# A nanobody interface with a DUF2158 domain-containing protein

## The starting interface

The starting design was a 119-residue nanobody directed at a DUF2158 domain-containing protein from Pseudomonadota. All structures and binding effects described here were predicted by computation, and none was measured.

Target sequence: MKYADGQQIRLGDRVKLGKDENGKVVCLIEVGEYLPGEDWLYLKEGIMTRFPQFGHIHYKKAEEDLQLIARAGEPPK

Starting nanobody: QVQLVESGGGLVQPGGSLRLSCAASGFSLDDYDLYWVRQAPGKGPEWLSHMFVEYDVTKYTDSVKGRFTISRDNAKNTLYLQMNSLKPDDTAVYYCVARSIERKSLEYWGQGTQVTVSS

Structure prediction before any mutation:
């Protein structure tokens, strides 16, 4: 699954949605990868994200306003 | 005009029960992911429960699991939160939220209803 700009979505990516720049990709459902406590595999497809201001958001496809800020362990650019 | 209106809050003793309602107008709840969120004084929002449209599935945060039940009545276009075994820590303003499945940044919030649990 890719962001609207074509970059691959990876576990632990820091993402933004509107004004909330503190989102995180917490589960890659289709490949069975998730951060501790973030098992969302019963949804079968897509990804799970978690935002302080929006809660959990399940994406079956990335929308244009979901944007990658940084990979896990990398500073934001 | 799109609107969510919460009701059913109030003062209740510990161990008591309340049923919150969230009536939607201007759109159908059938097309939205639905949430209950609460905010206690001095704390950030706590996302308690959700109901996703495409997967007849509900989930609850651990602090309310087994005590709270989310449900909806599509004929009345209304979302509910049944709250049992209430504790003083459940004191908060409770909000319903409807998130568009077509554009996830599009969400509607109600104005909130106060729940106070005190002896």
């Amino acid at each position: 699954m890719k962001y609207a700009d074509g970059q691959q979505i990876r576990l632990g990516d820091r993402v933004k949605l509107g004004k909330d720049e503190n989102g995180k990709v917490v589960c890659l459902i289709e490949v069975g990868e998730y951060l501790p406590g973030e098992d969302w595999l019963y949804l079968k497809e897509g990804i799970m994200t978690r935002f302080p201001q929006f809660g959990h958001i399940h994406y079956k496809k990335a929308e244009e306003d979901l944007q990658l800020i940084a990979r896990a362990g990398e500073p934001p650019k | 005009q799109v609107q969510l209106v919460e009701s059913g809050g109030g003062l209740v003793q510990p161990g008591g029960s309340l049923r919150l309602s969230c009536a939607a107008s201007g759109f159908s709840l059938d097309d939205y992911d639905l949430y209950w969120v609460r905010q206690a004084p001095g704390k950030g929002p706590e996302w308690l429960s959700h109901m996703f449209v495409e997967y007849d599935v509900t989930k609850y945060t651990d602090s309310v699991k087994g005590r709270f039940t989310i449900s909806r009545d599509n004929a009345k276009n209304t979302l509910y939160l049944q709250m049992n075994s209430l504790k003083p820590d459940d004191t908060a303003v409770y909000y319903c939220v409807a998130r568009s499945i077509e554009r996830k940044s599009l969400e509607y919030w109600g104005q909130g209803t106060q729940v106070t649990v005190s002896s």

Residues were numbered sequentially along each chain, not by an antibody scheme. The binder's Tyr35 hydrogen-bonded to the backbone of target His56, and its framework Trp47 lay against target Gln53, Phe54 and Gly55. CDR2 covered the target's Trp40, Tyr42, Leu43 and Met48, while CDR3 reached its Leu17, Phe54, Ile57, Glu63 and Asp65. Each new design was made from, and compared with, the best so far, termed the incumbent.

## CDR3 and its surroundings

Incorporating p.Ile101Asp, p.Arg103Lys and p.Ser105Phe was predicted to reduce affinity. Binder Ser105 had touched target Leu17 and hydrogen-bonded to target Asp65, while the other two residues had only grazed the target. The design could not be placed reliably, so the cause remained unresolved.

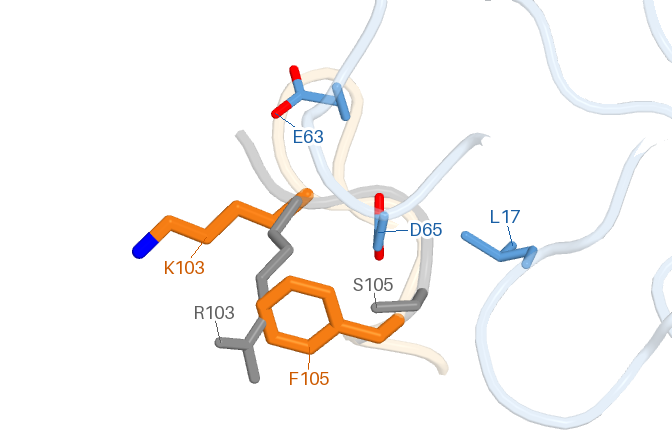
Replacements p.Ser105Phe and p.Arg103Lys near target Leu17, Glu63 and Asp65, with old side chains in gray, new ones in orange and target residues in blue. These views use one predicted model apiece and draw its polar contacts as dashes; the description keeps to bonds found in a majority of the models.

As a variant of the incumbent, p.Ser105Ile was a far stronger predicted binder. Isoleucine gave up the hydrogen bond to target Asp65 but packed against that residue, Leu17 and, newly, Phe54. A branched hydrocarbon probably suited this largely nonpolar patch better than a small hydroxyl group. The replacement was carried forward.

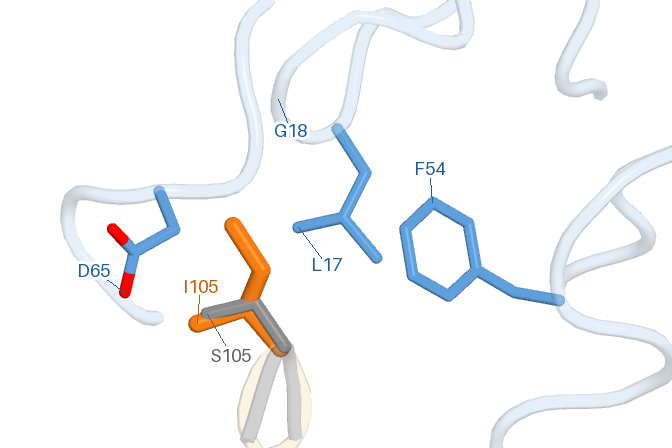
Replacement p.Ser105Ile with target Leu17, Gly18, Phe54 and Asp65.

With p.Thr58Ala and p.Leu106Asp, predicted binding went up, and both were kept. Neither position contacted the target consistently, before or after. Elsewhere, binder Tyr55 gained packing on target Tyr42, and binder Lys59 lost its hydrogen bond to the backbone of target Asp39. These changes did not clearly explain the gain.

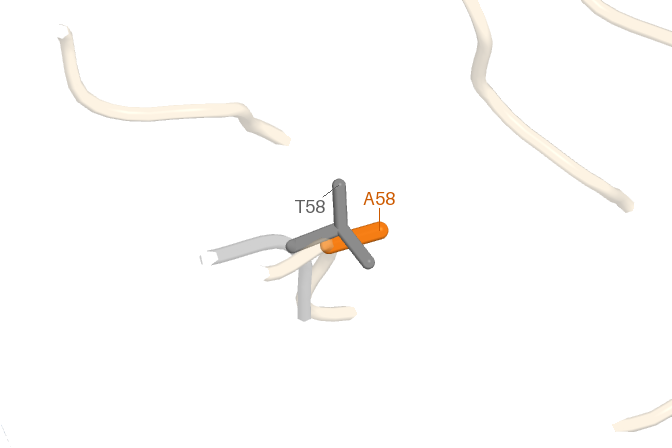
Replacement p.Thr58Ala, with no target residue near enough to draw.

Provided p.Ser100Asn and p.Glu107Ser were present, the modelled hold on the target tightened, and this design became the incumbent. Position 100 made no lasting contact in either form, and position 107 lost its packing on target Phe54. Removing a carboxylate from beside an aromatic ring may have helped, but the replacements were not separated.

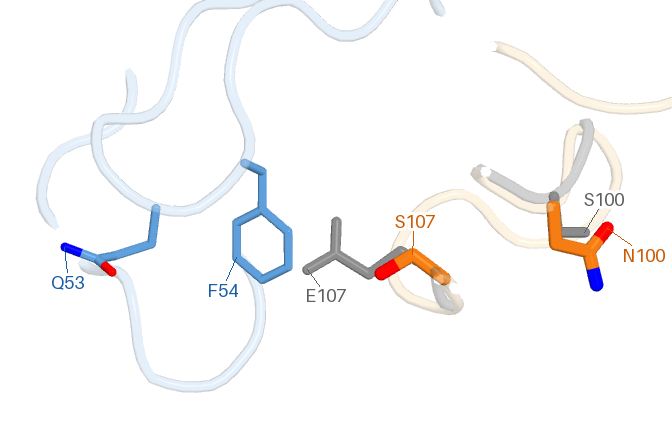
Replacements p.Glu107Ser and p.Ser100Asn near target Gln53 and Phe54.

Checked in silico, p.Ile105Arg looked like a downgrade. Arginine still lay against target Leu17 and Phe54, reached Gly18 and formed a salt bridge with Asp65. However, binder Arg103 lost the bridge it had by then formed with that aspartate. The new charge apparently displaced an existing pairing while making the patch more polar, and Ile105 was retained.

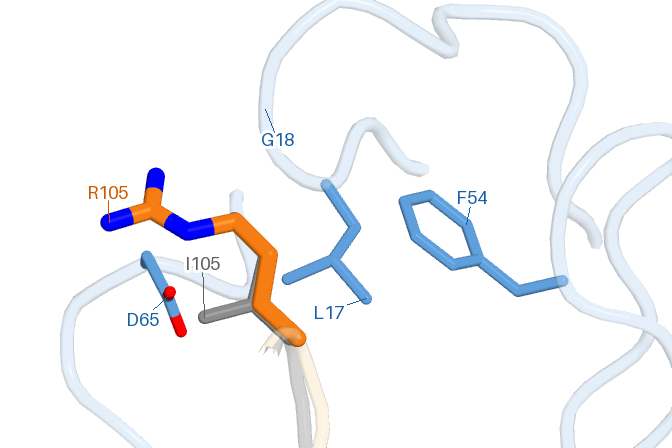
Replacement p.Ile105Arg with target Leu17, Gly18, Phe54 and Asp65.

## The CDR2 and CDR3 contact surfaces

For predicted binding, the combination of p.Glu54Lys, p.Tyr55Val and p.Lys59Tyr was beneficial. Binder Glu54 had formed a salt bridge with target Lys60 but also sat near the like-charged target Glu45, whereas lysine made no persistent contact. Binder Val55 kept only target Leu43 from the tyrosine's wider footprint. At binder position 59, tyrosine kept target Trp40 and exchanged Tyr42 for His56.

Binder His50 also gained packing on target His56, binder Lys104 formed a salt bridge with target Glu63, and binder Val57 left target Tyr42. Aromatic packing and relief of charge repulsion were both plausible contributors. All three replacements entered the incumbent.

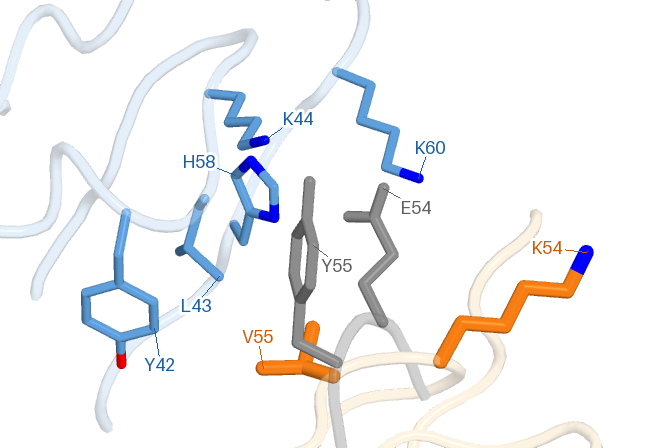
Replacements p.Tyr55Val and p.Glu54Lys near target Tyr42, Leu43, Lys44, His58 and Lys60.

Incorporating p.Tyr59His, p.Glu102Thr and p.Ile105Pro was predicted to reduce affinity sharply, and no dependable pose emerged. The design altered the binder's ring against target Trp40 and His56 as well as its isoleucine against target Leu17 and Phe54. Proline might also have distorted CDR3, though its effect was not isolated.

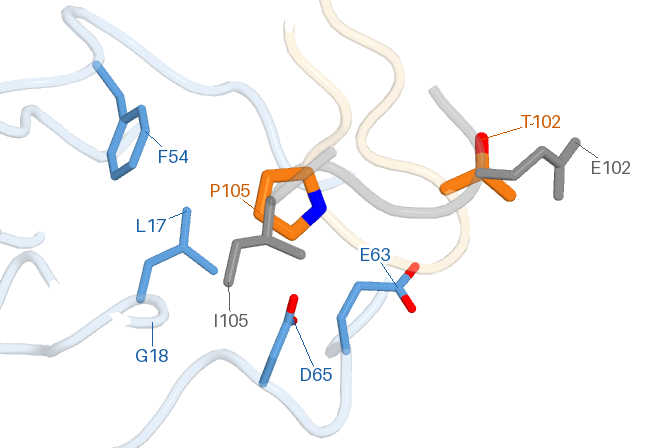
Replacements p.Ile105Pro and p.Glu102Thr near target Leu17, Phe54, Glu63 and Asp65.

## The base of CDR3

As a variant of the incumbent, p.Arg99Phe was a much weaker predicted binder, with no credible placement on the target. Binder Arg99 had hydrogen-bonded to the backbone of target Phe54 and packed against Phe54 and Ile57. A phenyl ring cannot donate that bond, which probably contributed.

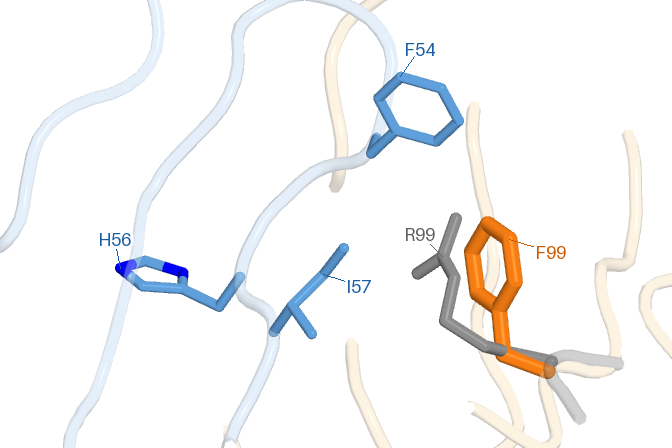
Replacement p.Arg99Phe overlaid on the earlier design's pose, with target Phe54, His56 and Ile57.

With p.Arg99Lys, predicted binding went down steeply. Lysine preserved the charge, the backbone hydrogen bond and the packing on target Phe54, but lost target Ile57. The pose shifted, and binder Ile105 came away from target Phe54. Charge and a donor were thus insufficient, suggesting that arginine's reach and flat guanidinium group helped seat the loop.

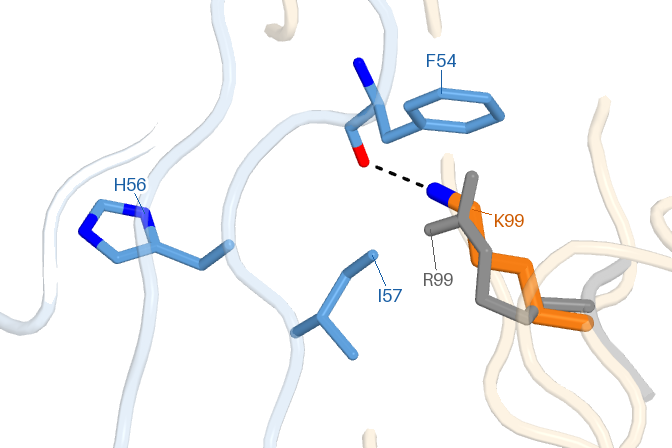
Replacement p.Arg99Lys with target Phe54, His56 and Ile57.

Provided p.Arg99Asn and p.Arg103Lys were present, the computed hold loosened greatly, and the pose was uncertain. Asparagine was probably too short to reproduce the contacts of binder Arg99, although the simultaneous change to the partner of target Asp65 prevented firm attribution.

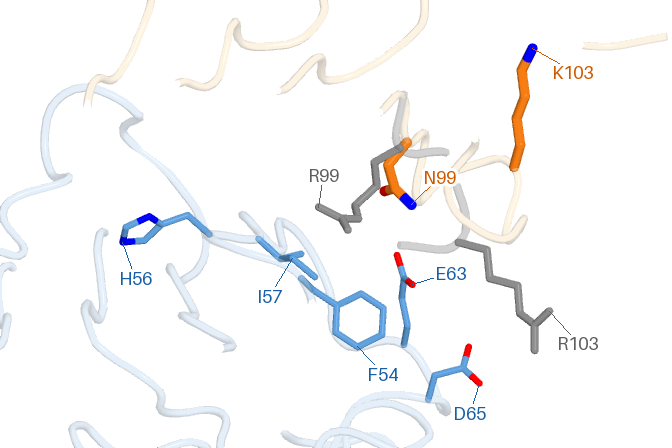
Replacements p.Arg99Asn and p.Arg103Lys overlaid on the earlier design's pose, with target Phe54, Ile57, Glu63 and Asp65.

## CDR3 beside target Glu63 and Asp65

Checked in silico, p.Arg103Lys with p.Ile105Leu looked like a major downgrade. Lysine kept the salt bridge to target Asp65, and leucine kept the isoleucine's partners while adding target Gly18. Binder Trp47 lost a hydrogen bond to the backbone of target Pro52 and binder Lys104 lost packing on target Glu63, but CDR2 gained packing on target Tyr42 and Leu43. The contacts did not account for so large a decline.

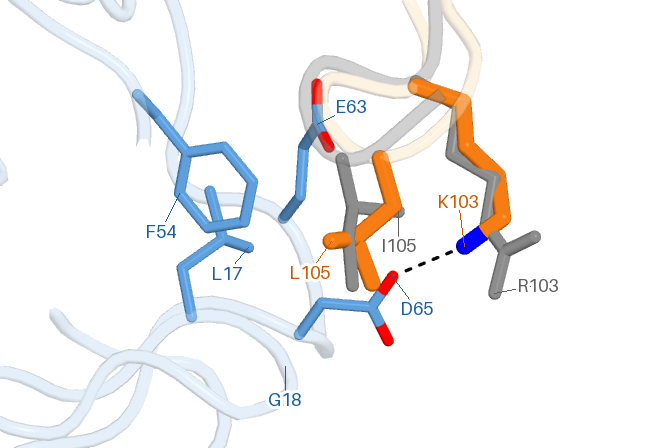
Replacements p.Ile105Leu and p.Arg103Lys with target Leu17, Phe54, Glu63 and Asp65.

For predicted binding, p.Glu102Gly with p.Ile105Arg was strongly detrimental. Position 102 only brushed target Glu63 in either form. Arginine again paired with target Asp65 and touched Leu17, but this time missed Phe54. Lost nonpolar packing and added flexibility from glycine could both have contributed.

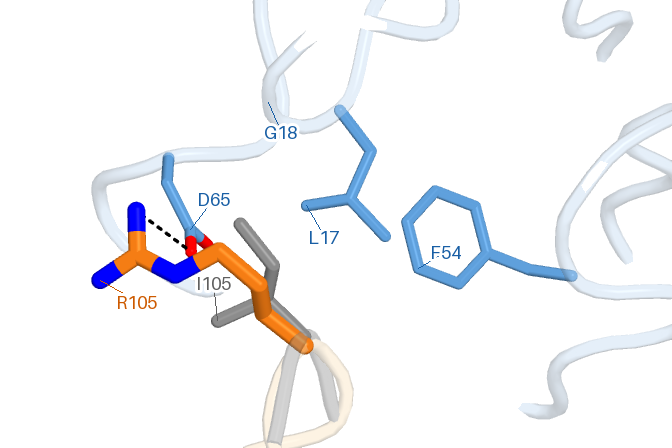
Replacement p.Ile105Arg with target Leu17, Gly18, Phe54 and Asp65.

Incorporating p.Ile101Arg and p.Lys104Ala was predicted to reduce affinity. Binder Arg101 brought a positive charge close to target Lys60. Binder Ala104 retained packing on target Ile57 and Tyr59 and the main-chain hydrogen bond to Glu63, but lost the salt bridge to Glu63 and the hydrogen bond to the His58 backbone. Either the repulsion or the missing amine could have been responsible.

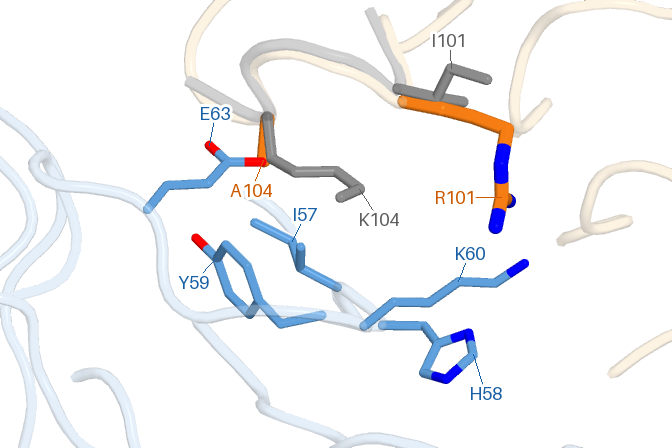
Replacements p.Lys104Ala and p.Ile101Arg with target Ile57, His58, Tyr59, Lys60 and Glu63.

## CDR2 beside target Trp40 and His56

As a variant of the incumbent, p.Tyr59Ser with p.Arg103Tyr was a far weaker predicted binder and could not be positioned with confidence. The design removed both a ring that had packed on target Trp40 and His56 and a charge that had paired with target Asp65.

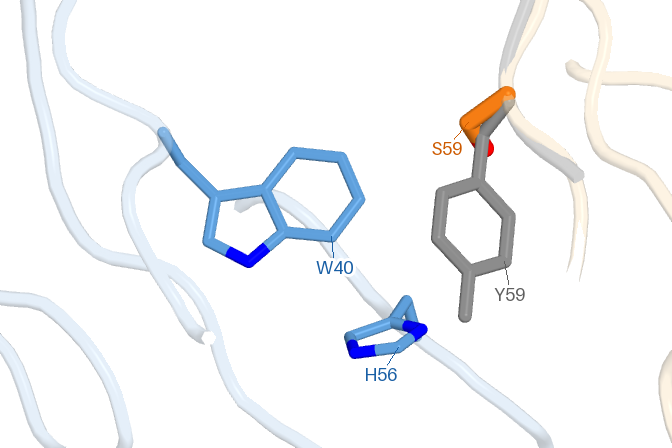
Replacement p.Tyr59Ser overlaid on the earlier design's pose, with target Trp40 and His56.

With p.Tyr59Lys and p.Ile105Ser, predicted binding fell substantially. Both restored starting residues. Binder Lys59 exchanged target His56 for Tyr42, and binder Ser105 regained its hydrogen bond to target Asp65 but lost Phe54. Binder His50 also left target His56, and the salt bridge from binder Lys104 disappeared. Extra CDR2 packing on target Tyr42 and Leu43 evidently did not compensate.

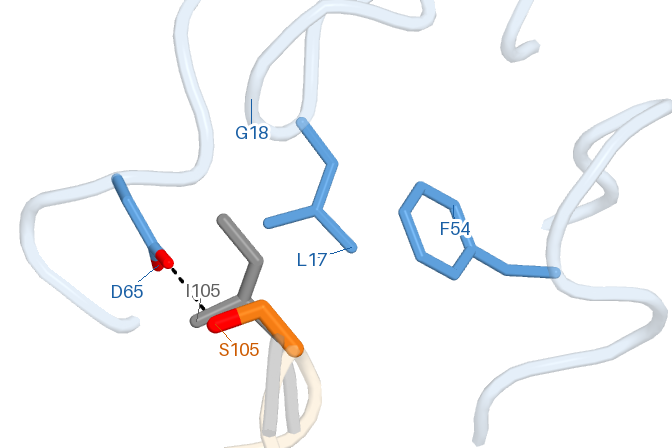
Replacement p.Ile105Ser with target Leu17, Gly18, Phe54 and Asp65.

Provided p.Phe52Thr and p.Ile105Asn were present, the modelled hold loosened severely. Binder Phe52 had packed against target Met48, His56 and His58. The nanobody now adopted a different pose in which neither new residue maintained contact, consistent with the loss of nonpolar anchors in both loops.

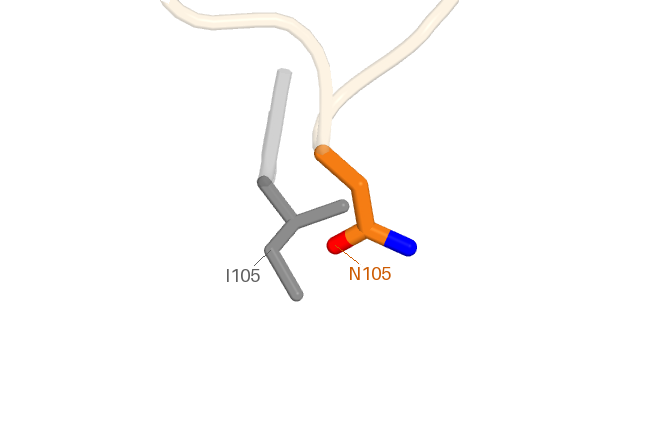
Replacement p.Ile105Asn with the old binder overlaid on the new pose and no target residue near enough to draw.

Checked in silico, p.Phe52Asp, p.Val55Ile and p.Tyr59Trp together looked like a large downgrade, and no reliable pose was found. Aspartate put a charge where a ring had met target Met48, and the other replacements enlarged side chains facing target Leu43 and Trp40. Their individual effects remained unknown.

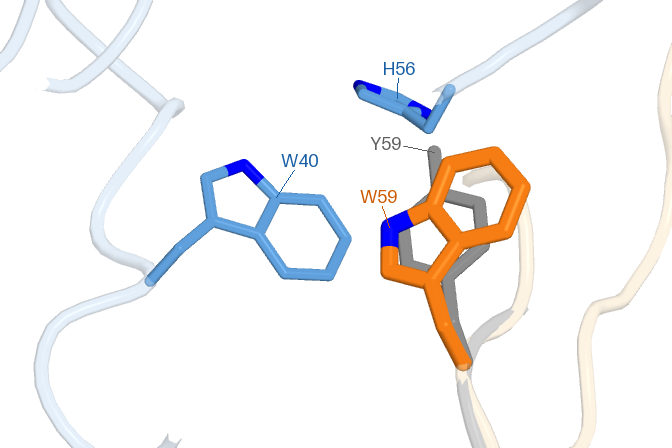
Replacement p.Tyr59Trp overlaid on the earlier design's pose, with target Trp40 and His56.

## The complete interface

The best design carried p.Glu54Lys, p.Tyr55Val, p.Thr58Ala, p.Lys59Tyr, p.Ser100Asn, p.Ser105Ile, p.Leu106Asp and p.Glu107Ser. It was predicted to bind far better than the starting nanobody, through a confidently modelled interface.

Final nanobody: QVQLVESGGGLVQPGGSLRLSCAASGFSLDDYDLYWVRQAPGKGPEWLSHMFVKVDVAYYTDSVKGRFTISRDNAKNTLYLQMNSLKPDDTAVYYCVARNIERKIDSYWGQGTQVTVSS

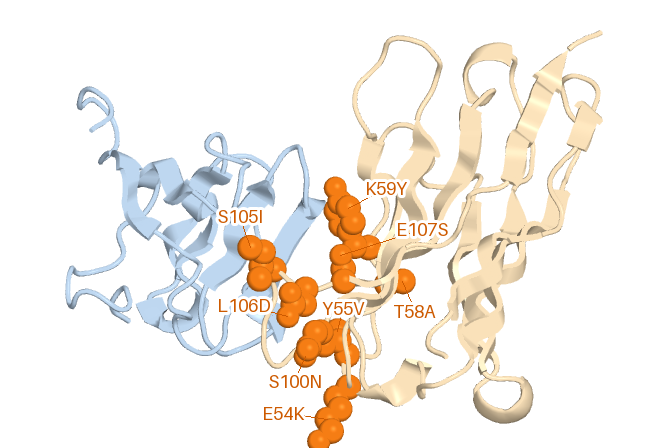
The final complex, with the target in pale blue, the binder in pale orange and side chains that differ from the start as orange spheres.

The predictions most clearly favored two binder residues flanking target Phe54: arginine at 99, bonding to its backbone and reaching Ile57, and isoleucine at 105, packing on its ring and Leu17. Evidence from combined replacements also supported binder Arg103 and Lys104 opposite target Asp65 and Glu63, and aromatic binder Phe52 and Tyr59 over target Met48, His56 and Trp40. Binder Tyr35, Trp47 and His50 contributed contacts but were never varied.

The predictions disfavored lysine or phenylalanine at binder position 99 and serine or arginine at 105. Less certainly, they argued against small polar residues in place of the CDR2 rings at 52 and 59, and against a positive charge at 101, near target Lys60. Even conservative replacements that preserved their contacts could fare poorly, so the modelled target appeared to require a close match of shape as well as charge.